Side-chain swaps in a minibinder directed at ribonuclease VapC

The target was the ribonuclease VapC.

Target sequence: MIRYLIDTSAYVHLVTHPDDMVGWDAEIETGAIGISEATRTEILFSANGPADRDDIESDLSALFGLVRIPKDAWRWVENAQYKLTQKGRHRAAGPLDLLVCATAVHHGLTVLHRDNDFATVARVIKEVHQRDVRRIEED

Starting binder sequence: MDLEEKIKNNLKYLKYYLNKLNDIIDDDDDDSPRSKKIILIFIKFMLKRLLYLIAAYFFKKKGFPFFFQ

Here is the predicted structure of the unmutated complex.
């Protein structure tokens, strides 16, 4: 059962930090970590040609379950930007990060990240749940 | 963590995943092809990271700036 929605920042961190990756072995192997089309597309954007793209795509499909972006995601994103702007935090998250948050909220998932912007979003928008991929203590 | 410590740490976890792979290969009754694929993906990540760190180590000794993570 998927419990986490991985963001690009967390994925990049894990592939470059083996001591943190080991801590997520069980969740990856049991299928507890999902990935949205937004994050999958962002990671594939970095590919260095067709063979590299195929390799990355195969990796992501094996490691993570696909989590669909909901139909009303862009409305949620616009409302989230409004709330952030009212708190002077409009630069805390770009549209793609908010799309990840919208997807996680819709499916009842926790955003897995290495980008404090998600923590800032969650302080303003309480339905957003987030966790630093480094397994920093909950409180 | 300095570059030598990063290399040592990477080698520690590469060995960890290689041992996991060896255990699965020794068990011919493999129930989960996906589990094997995941371990191979992790080993690939460790190897790529190790090669990057080794290159950064030698480039730093020659005085060229090196970007590593």
């Amino acid at each position: 059962m998927i419990r986490y929605l991985i963001d690009t920042s967390a994925y990049v961190h894990l592939v470059t930090h083996p001591d943190d990756m080991v801590g997520w072995d069980a969740e990856i192997e049991t299928g507890a970590i999902g990935i949205s089309e937004a994050t999958r597309t962002e990671i594939l954007f970095s590919a260095n040609g067709p063979a590299d793209r195929d390799d990355i795509e195969s990796d992501l499909s094996a490691l993570f379950g696909l989590v669909r972006i909901p139909k009303d995601a862009w409305r949620w994103v616009e409302n989230a930007q409004y709330k952030l702007t009212q708190k002077g935090r409009h630069r805390a998250a770009g549209p793609l990060d908010l799309l990840v948050c919208a997807t996680a909220v819709h499916h009842g998932l926790t955003v897995l990240h290495r980008d404090n912007d998600f923590a800032t979003v969650a302080r303003v928008i309480k339905e957003v749940h987030q966790r630093d991929v480094r397994r920093i203590e909950e409180d | 963590m300095d570059l030598e410590e990063k290399i040592k740490n990477n080698l520690k976890y590469l060995k960890y995943y290689l041992n996991k792979l060896n255990d699965i290969i020794d068990d011919d009754d493999d129930d989960s092809p996906r589990s094997k694929k995941i371990i191979l993906i992790f080993i690939k990540f460790m190897l790529k990271r190790l090669l990057y760190l080794i290159a950064a180590y030698f480039f730093k000794k020659k005085g060229f700036p090196f970007f590593f993570q």

All structures and changes in binding described here were computed, and none was measured.

Predicted affinity for the target after the binder swap L11E was about unchanged. L11 lay in the binder's first helix and made no lasting contact with VapC, and neither did the glutamate that replaced it. The added negative charge apparently had nothing on the target to pair with or repel. The starting sequence remained the working design.

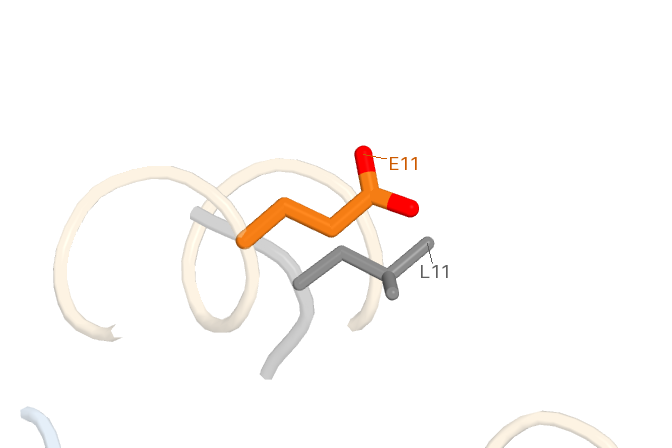
The binder swap L11E, with the old side chain in gray and the new one in orange; target residues, blue in the close-ups, are too distant to appear here. Each close-up shows one of several predicted models, with close polar atoms joined by dashes; the text counts only contacts that most of the models share.

The Y17D mutant roughly matched the working design in predicted binding. Y17, also in the first helix, had rested against target V22 and D25 and formed a hydrogen bond to D25, whereas the shorter aspartate only grazed V22. Binder F42 gained contact with D25, while binder Y13 lost target P18 and both F42 and F45 lost target L63. Removing a ring and placing an acid near D25 might have been expected to hurt, and the contacts did not explain why it was tolerated. The swap was not kept.

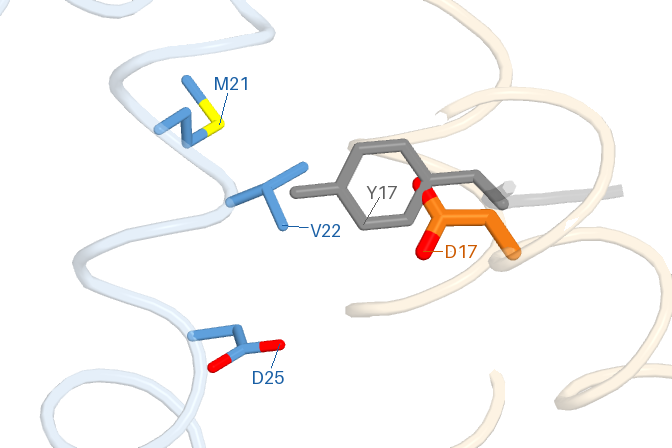
Y17D, shown with target M21, V22 and D25.

Computed binding for K37I was essentially unaltered. K37, in the binder's second helix, had donated a hydrogen bond to target S58 and leaned on target A62. Isoleucine has no side-chain donor and only brushed A62. The lysine's hydrogen bond therefore seemed to contribute little in this setting, but its removal brought no benefit, and K37 stayed.

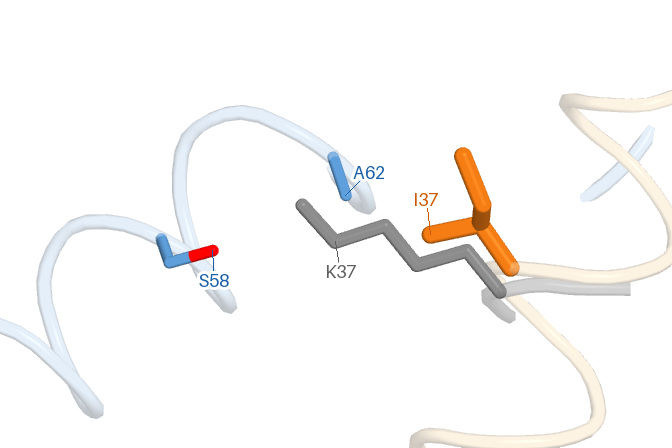
K37I, shown with target S58 and A62.

I38R left predicted binding about where it was. I38, in the second helix, had lain against target I28, E29 and L63. Arginine preserved the contacts with I28 and E29, exchanged L63 for A62 and added a salt bridge to E29. Among other shifts, binder R34 lost its hydrogen bond to the backbone of I28. The new charge pair may have been offset by such losses, and the mutant was set aside.

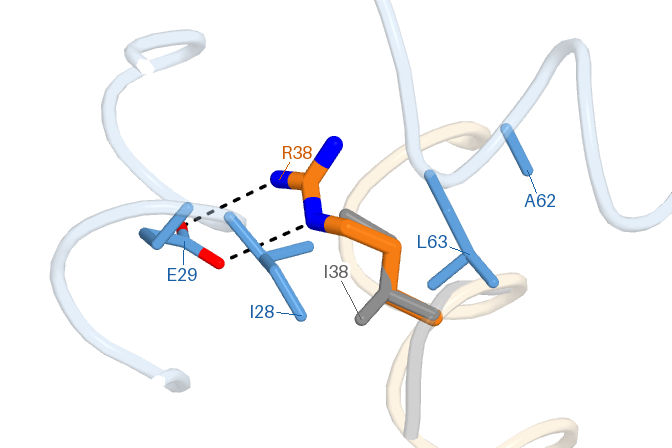
I38R, shown with target I28, E29, A62 and L63.

Affinity after M46P was predicted to be much the same. M46, further along the second helix, had touched target P18 and M21, while proline made no persistent contact. Binder R49 also lost its hydrogen bond to the backbone of target T16. Proline lacks the backbone NH that helps hold a helix together, so its tolerance here was surprising and suggested that the methionine's contacts were dispensable. The working design did not change.

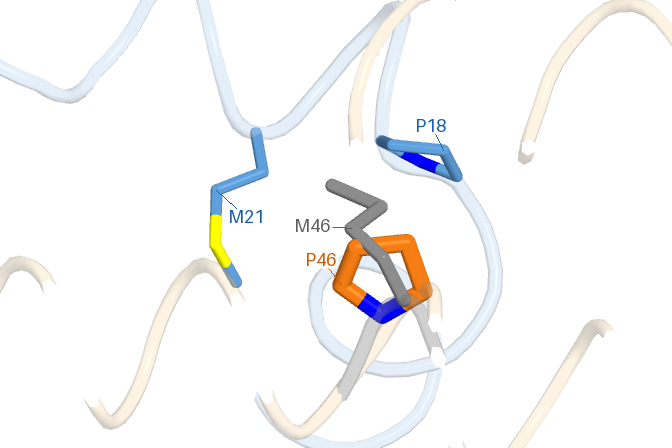
M46P, shown with target P18 and M21.

The Y13N mutant outperformed the working design in predicted binding. Y13, in the first helix, had spread its ring across target P18, D19 and V22. Asparagine gave up P18, stayed against V22 and formed a hydrogen bond to D19. In the second helix, binder F42 and F45 both lost target L63 and gained D25 and P18, respectively. A small amide probably suited the D19 carboxylate better than a bulky ring did, since it could donate a hydrogen bond at close range, although the resettling of neighboring side chains may also have mattered. Y13N was carried forward into the working design.

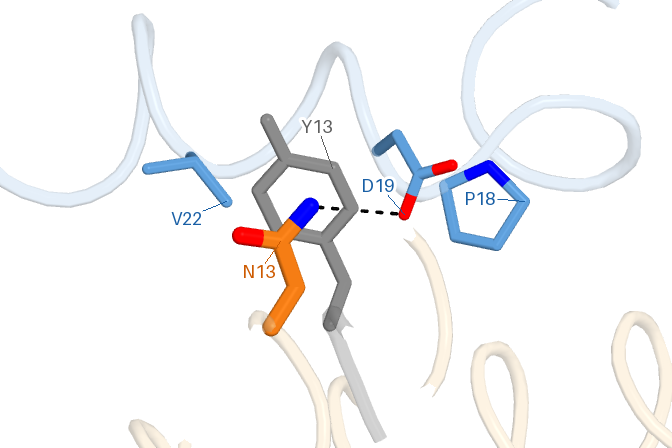
Y13N, shown with target P18, D19 and V22.

For N9Y, the computed binding was effectively unaltered. N9, about one helical turn before N13, had also been hydrogen bonded to target D19. Tyrosine lay against D19 without that bond, and binder M46 came into contact with D19 as well. The added surface contact may have made up for the lost polar one. N9 was retained.

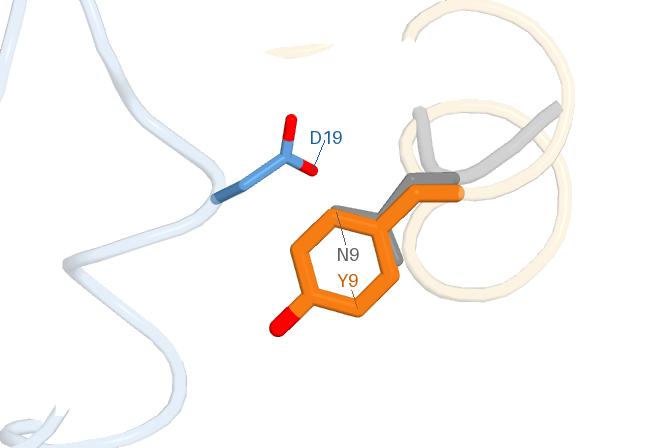
N9Y, shown with target D19.

F42Y+M46L strengthened predicted binding to the target. Both swaps fell in the second helix. F42 had sat against target M21, D25 and I28; tyrosine kept these, added V22 and used its hydroxyl to bond with D25. Leucine at position 46 touched target P18, as methionine had. Elsewhere, binder K37 gained a salt bridge to target D59, while binder Y17 lost its hydrogen bond to D25, N13 lost V22 and I38 lost L63. Tyrosine was a plausible fit for a hydrophobic patch bordered by an acid, but because the swaps came together, neither could be credited alone. Both joined Y13N in the working design.

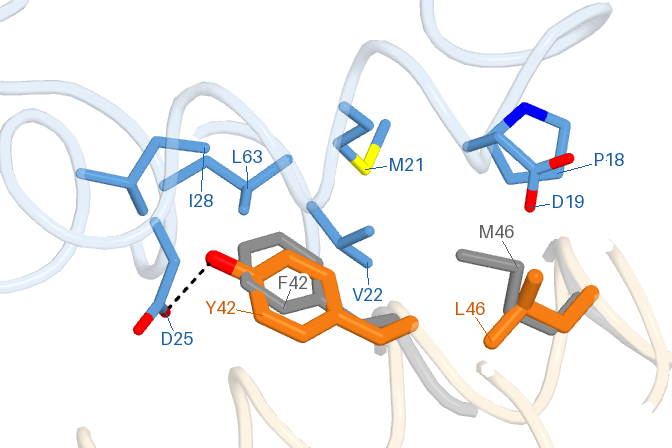
F42Y+M46L, shown with target P18, D19, M21, V22, D25, I28 and L63.

Predicted affinity after L46M+L47I showed no clear change. The restored methionine touched target V22 in addition to P18, and the adjacent binder position 47 had no stable target contact as either leucine or isoleucine. That methionine could return at no evident cost hinted that F42Y had been the more important half of the preceding pair, though the accompanying L47I left this short of a clean test. The working design kept L46 and L47.

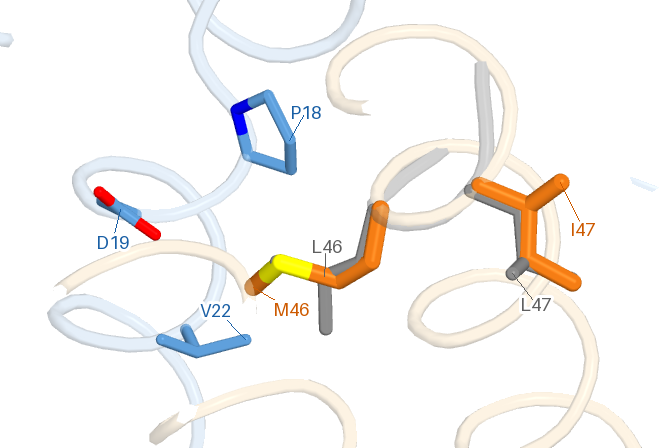
L46M+L47I, shown with target P18, D19 and V22.

The K20R+I39N mutant was predicted to bind about as well as the working design. K20, in the first helix, had formed salt bridges with target D25 and E29 in the starting complex but had no lasting contact by this stage, and arginine re-established those bridges. Position 39, in the second helix, did not engage the target with either side chain. Exposed charge pairs often yield little because both partners must shed water, which may have applied here, although an opposing effect of I39N could not be excluded. Neither swap was adopted.

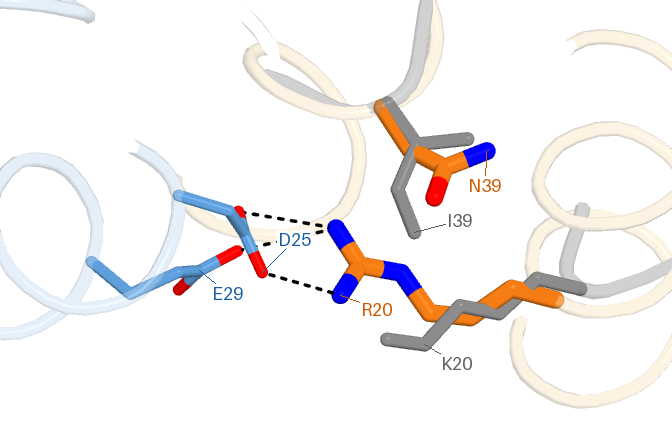
K20R+I39N, shown with target D25 and E29.

The calculation for N10T gave nearly unaltered binding. N10, in the first helix, had made only glancing contact with target D19. Threonine formed a hydrogen bond to it, but the neighboring binder N9 lost its own. One donor seemed simply to have replaced another at the same carboxylate, and the swap was not taken up.

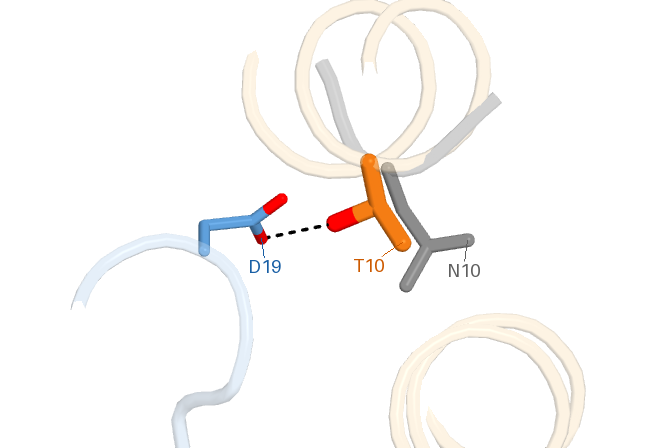
N10T, shown with target D19.

R34Q+R49Y weakened predicted binding to the target. R34, near the start of the second helix, had been hydrogen bonded to the backbone of target I28, E29 and A62, and the shorter, neutral glutamine held only A62. At position 49, tyrosine touched target P18 just as arginine had. Binder S35 also lost its hydrogen bond to E29, and binder K37 its salt bridge to D59. The loss of arginine's reach across several backbone carbonyls was a likely cause, but both swaps removed positive charge facing an acidic surface, and their effects could not be separated. Both arginines stayed in the working design.

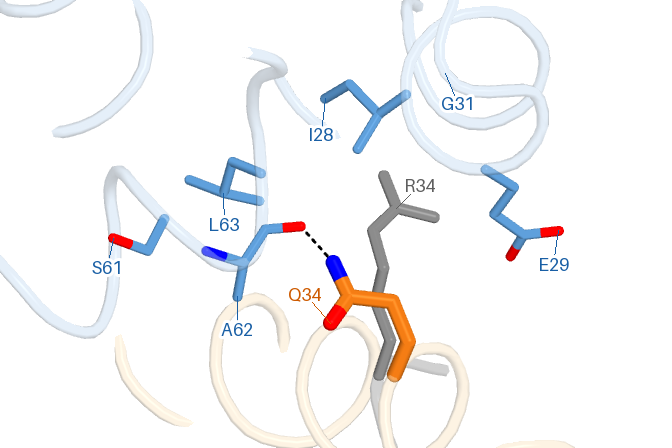
R34Q, shown with target I28, E29, G31, S61, A62 and L63.

Affinity after K6Q was computed to be roughly unchanged. K6, early in the first helix, had no regular contact with the target, and glutamine came only marginally within reach of target D19. Binder N9 again lost its hydrogen bond to D19, this time with no replacement, which suggested that the bond was not essential. The swap was dropped.

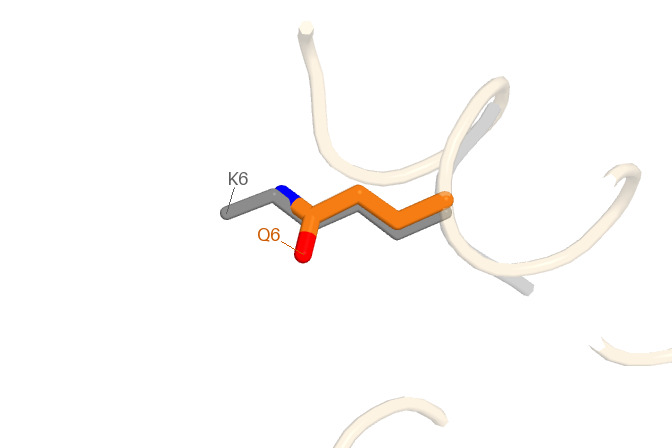
K6Q, with no target residue near enough to be drawn.

The S35I mutant came out about level with the working design in predicted binding. S35, in the second helix, had been hydrogen bonded to target E29, and isoleucine rested against that residue instead. Binder I38 gained contact with E29 and A62. Binder Y42 lost its contact with target I28 and its hydrogen bond to D25, which bonded to binder Y17 instead. These exchanges appeared to balance, and they indicated that the bond from Y42 to D25 could be given up without a clear penalty. S35 remained.

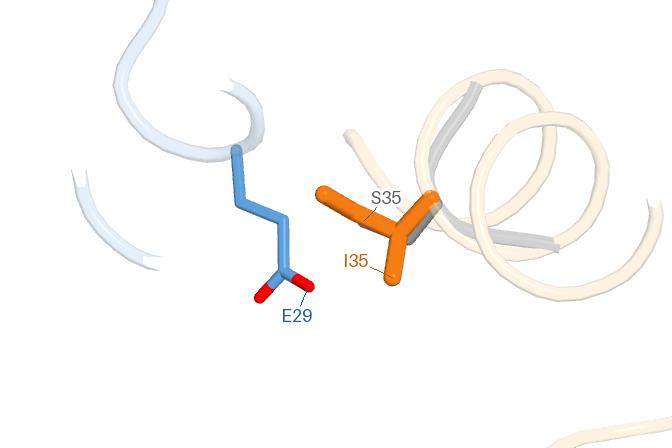
S35I, shown with target E29.

Computed binding for F45N was close to unaltered. F45, in the second helix, had covered target V15, P18 and M21, and asparagine kept V15 and P18 but no longer reached M21. A small polar side chain would ordinarily be a poor substitute on so hydrophobic a patch, yet the ring was evidently not required. The working design retained F45.

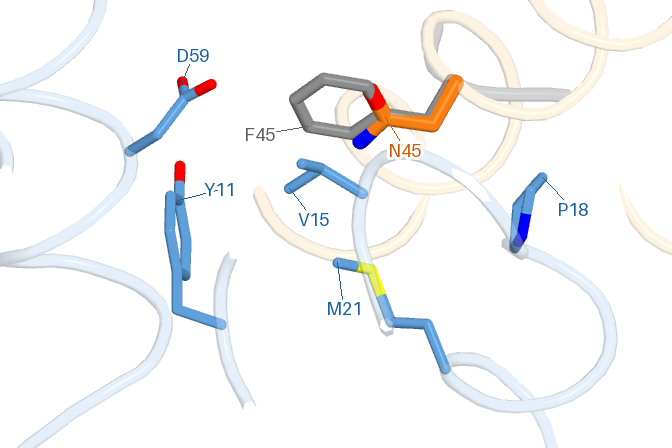
F45N, shown with target Y11, V15, P18, M21 and D59.

S35Q left predicted binding largely unchanged. The longer glutamine did not reproduce the serine's hydrogen bond to target E29 and scarcely met that residue. Taken with S35I, this implied that position 35 accepted quite different side chains and that its hydrogen bond counted for little. The mutant was not carried forward.

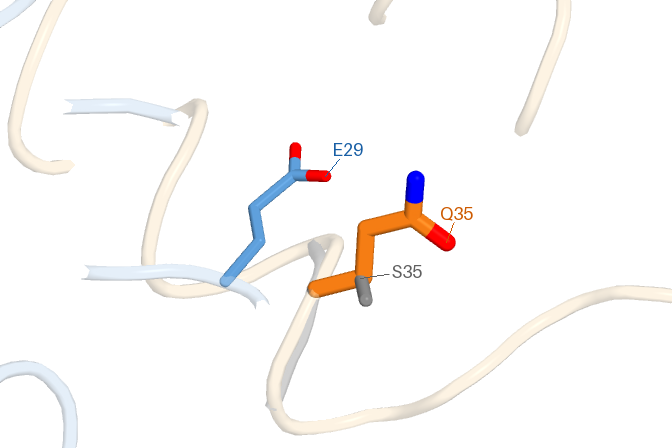
S35Q, shown with target E29.

Predicted affinity for the target after Y42K was reduced. Tyrosine had lain across target M21, V22, D25 and I28 and bonded to D25. Lysine formed salt bridges with D25 and E29, but of the hydrophobic residues it touched only M21. Binder Y17 gained contact and a hydrogen bond with D25, while binder K37 lost its bridge to target D59. The new charge pairs apparently could not replace the coverage given by an aromatic ring, which both phenylalanine and tyrosine had supplied at this position. Y42 was kept.

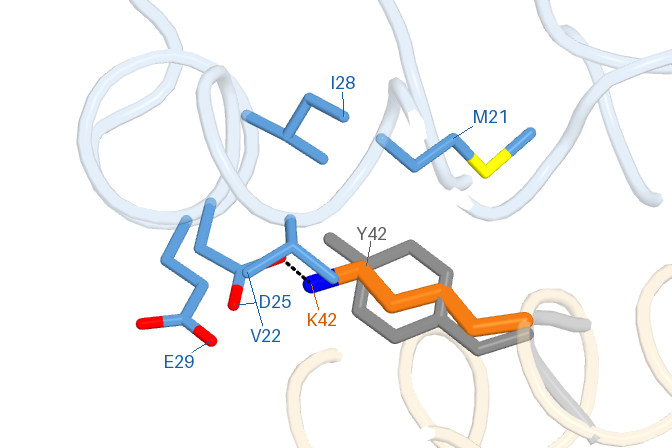
Y42K, shown with target M21, V22, D25, I28 and E29.

The F45M mutant underperformed the working design in predicted binding. Methionine touched the same target residues as phenylalanine, namely V15, P18 and M21. Nearby, the hydrogen bond from binder Y42 moved from target D25 to the backbone of M21, binder Y17 bonded to D25, and binder N13 regained V22. The contacts did not account for the decline: asparagine had been tolerated here without a ring, and S35I had cost Y42 the same bond without evident harm. F45 again stayed.

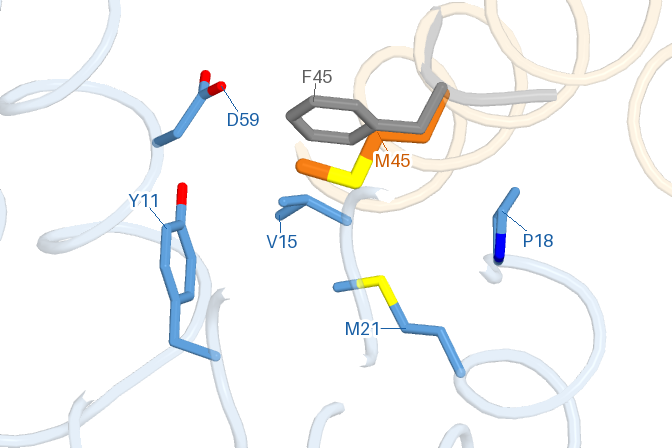
F45M, shown with target Y11, V15, P18, M21 and D59.

For A56K, computed binding was about the same as before. Position 56 lay further along the second helix, and neither alanine nor lysine made sustained contact with the target. Positive charge added this far from the interface seemed to offer nothing, and the swap was not kept.

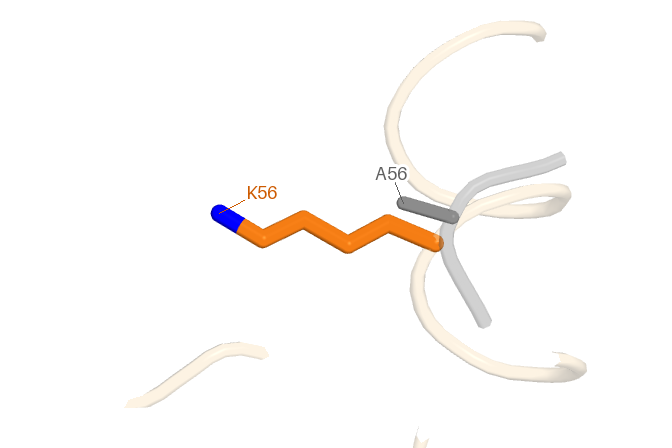
A56K, with no target residue near enough to be drawn.

The best design overall was the starting binder with Y13N+F42Y+M46L. It was predicted to bind far better than the start, and its interface was modelled with confidence.

Final binder sequence: MDLEEKIKNNLKNLKYYLNKLNDIIDDDDDDSPRSKKIILIYIKFLLKRLLYLIAAYFFKKKGFPFFFQ

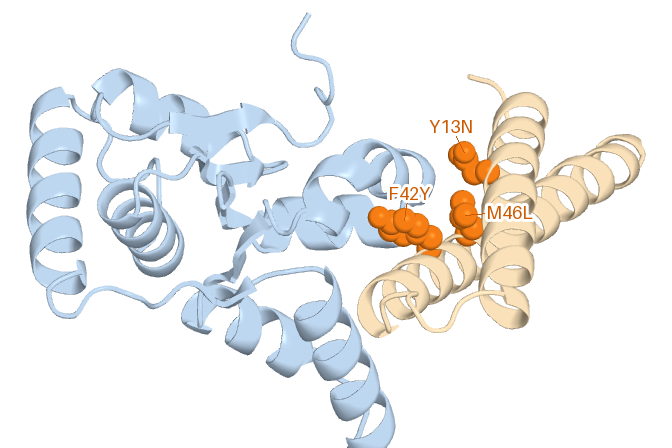
The whole final complex, with the target in pale blue, the binder in pale orange and the side chains that differ from the start as orange spheres.

Taken together, the predictions favored a binder that covered the hydrophobic residues on this helical face of VapC and met the surrounding acids with well-placed hydrogen-bond donors. The clearest preferences were for a small amide at binder position 13, facing target D19, and an aromatic ring at position 42, lying over target M21, V22 and I28 beside D25. Tyrosine served there in the best design, although its advantage over phenylalanine was seen only together with M46L. Binder F45 covered target V15, P18 and M21, and L46 and R49 rested on P18. At the other end of the site, binder R34 bonded to the target backbone, I38 and I41 lay against target I28 and L63, respectively, and K37 and K44 paired with target D59. I41 and K44 were never varied, so their importance remained untested.

The predictions disfavored lysine in place of the ring at position 42, methionine at position 45, and the joint replacement of R34 and R49, and they preferred asparagine to the original bulky tyrosine at position 13. Binder positions 6, 9, 10, 17, 35, 37, 38 and 46 tolerated the alternatives tried, and swaps away from the interface brought no gain. Nor did the predictions reward extra salt bridges for their own sake, since no mutant that introduced one to target D25 or E29 improved on the working design.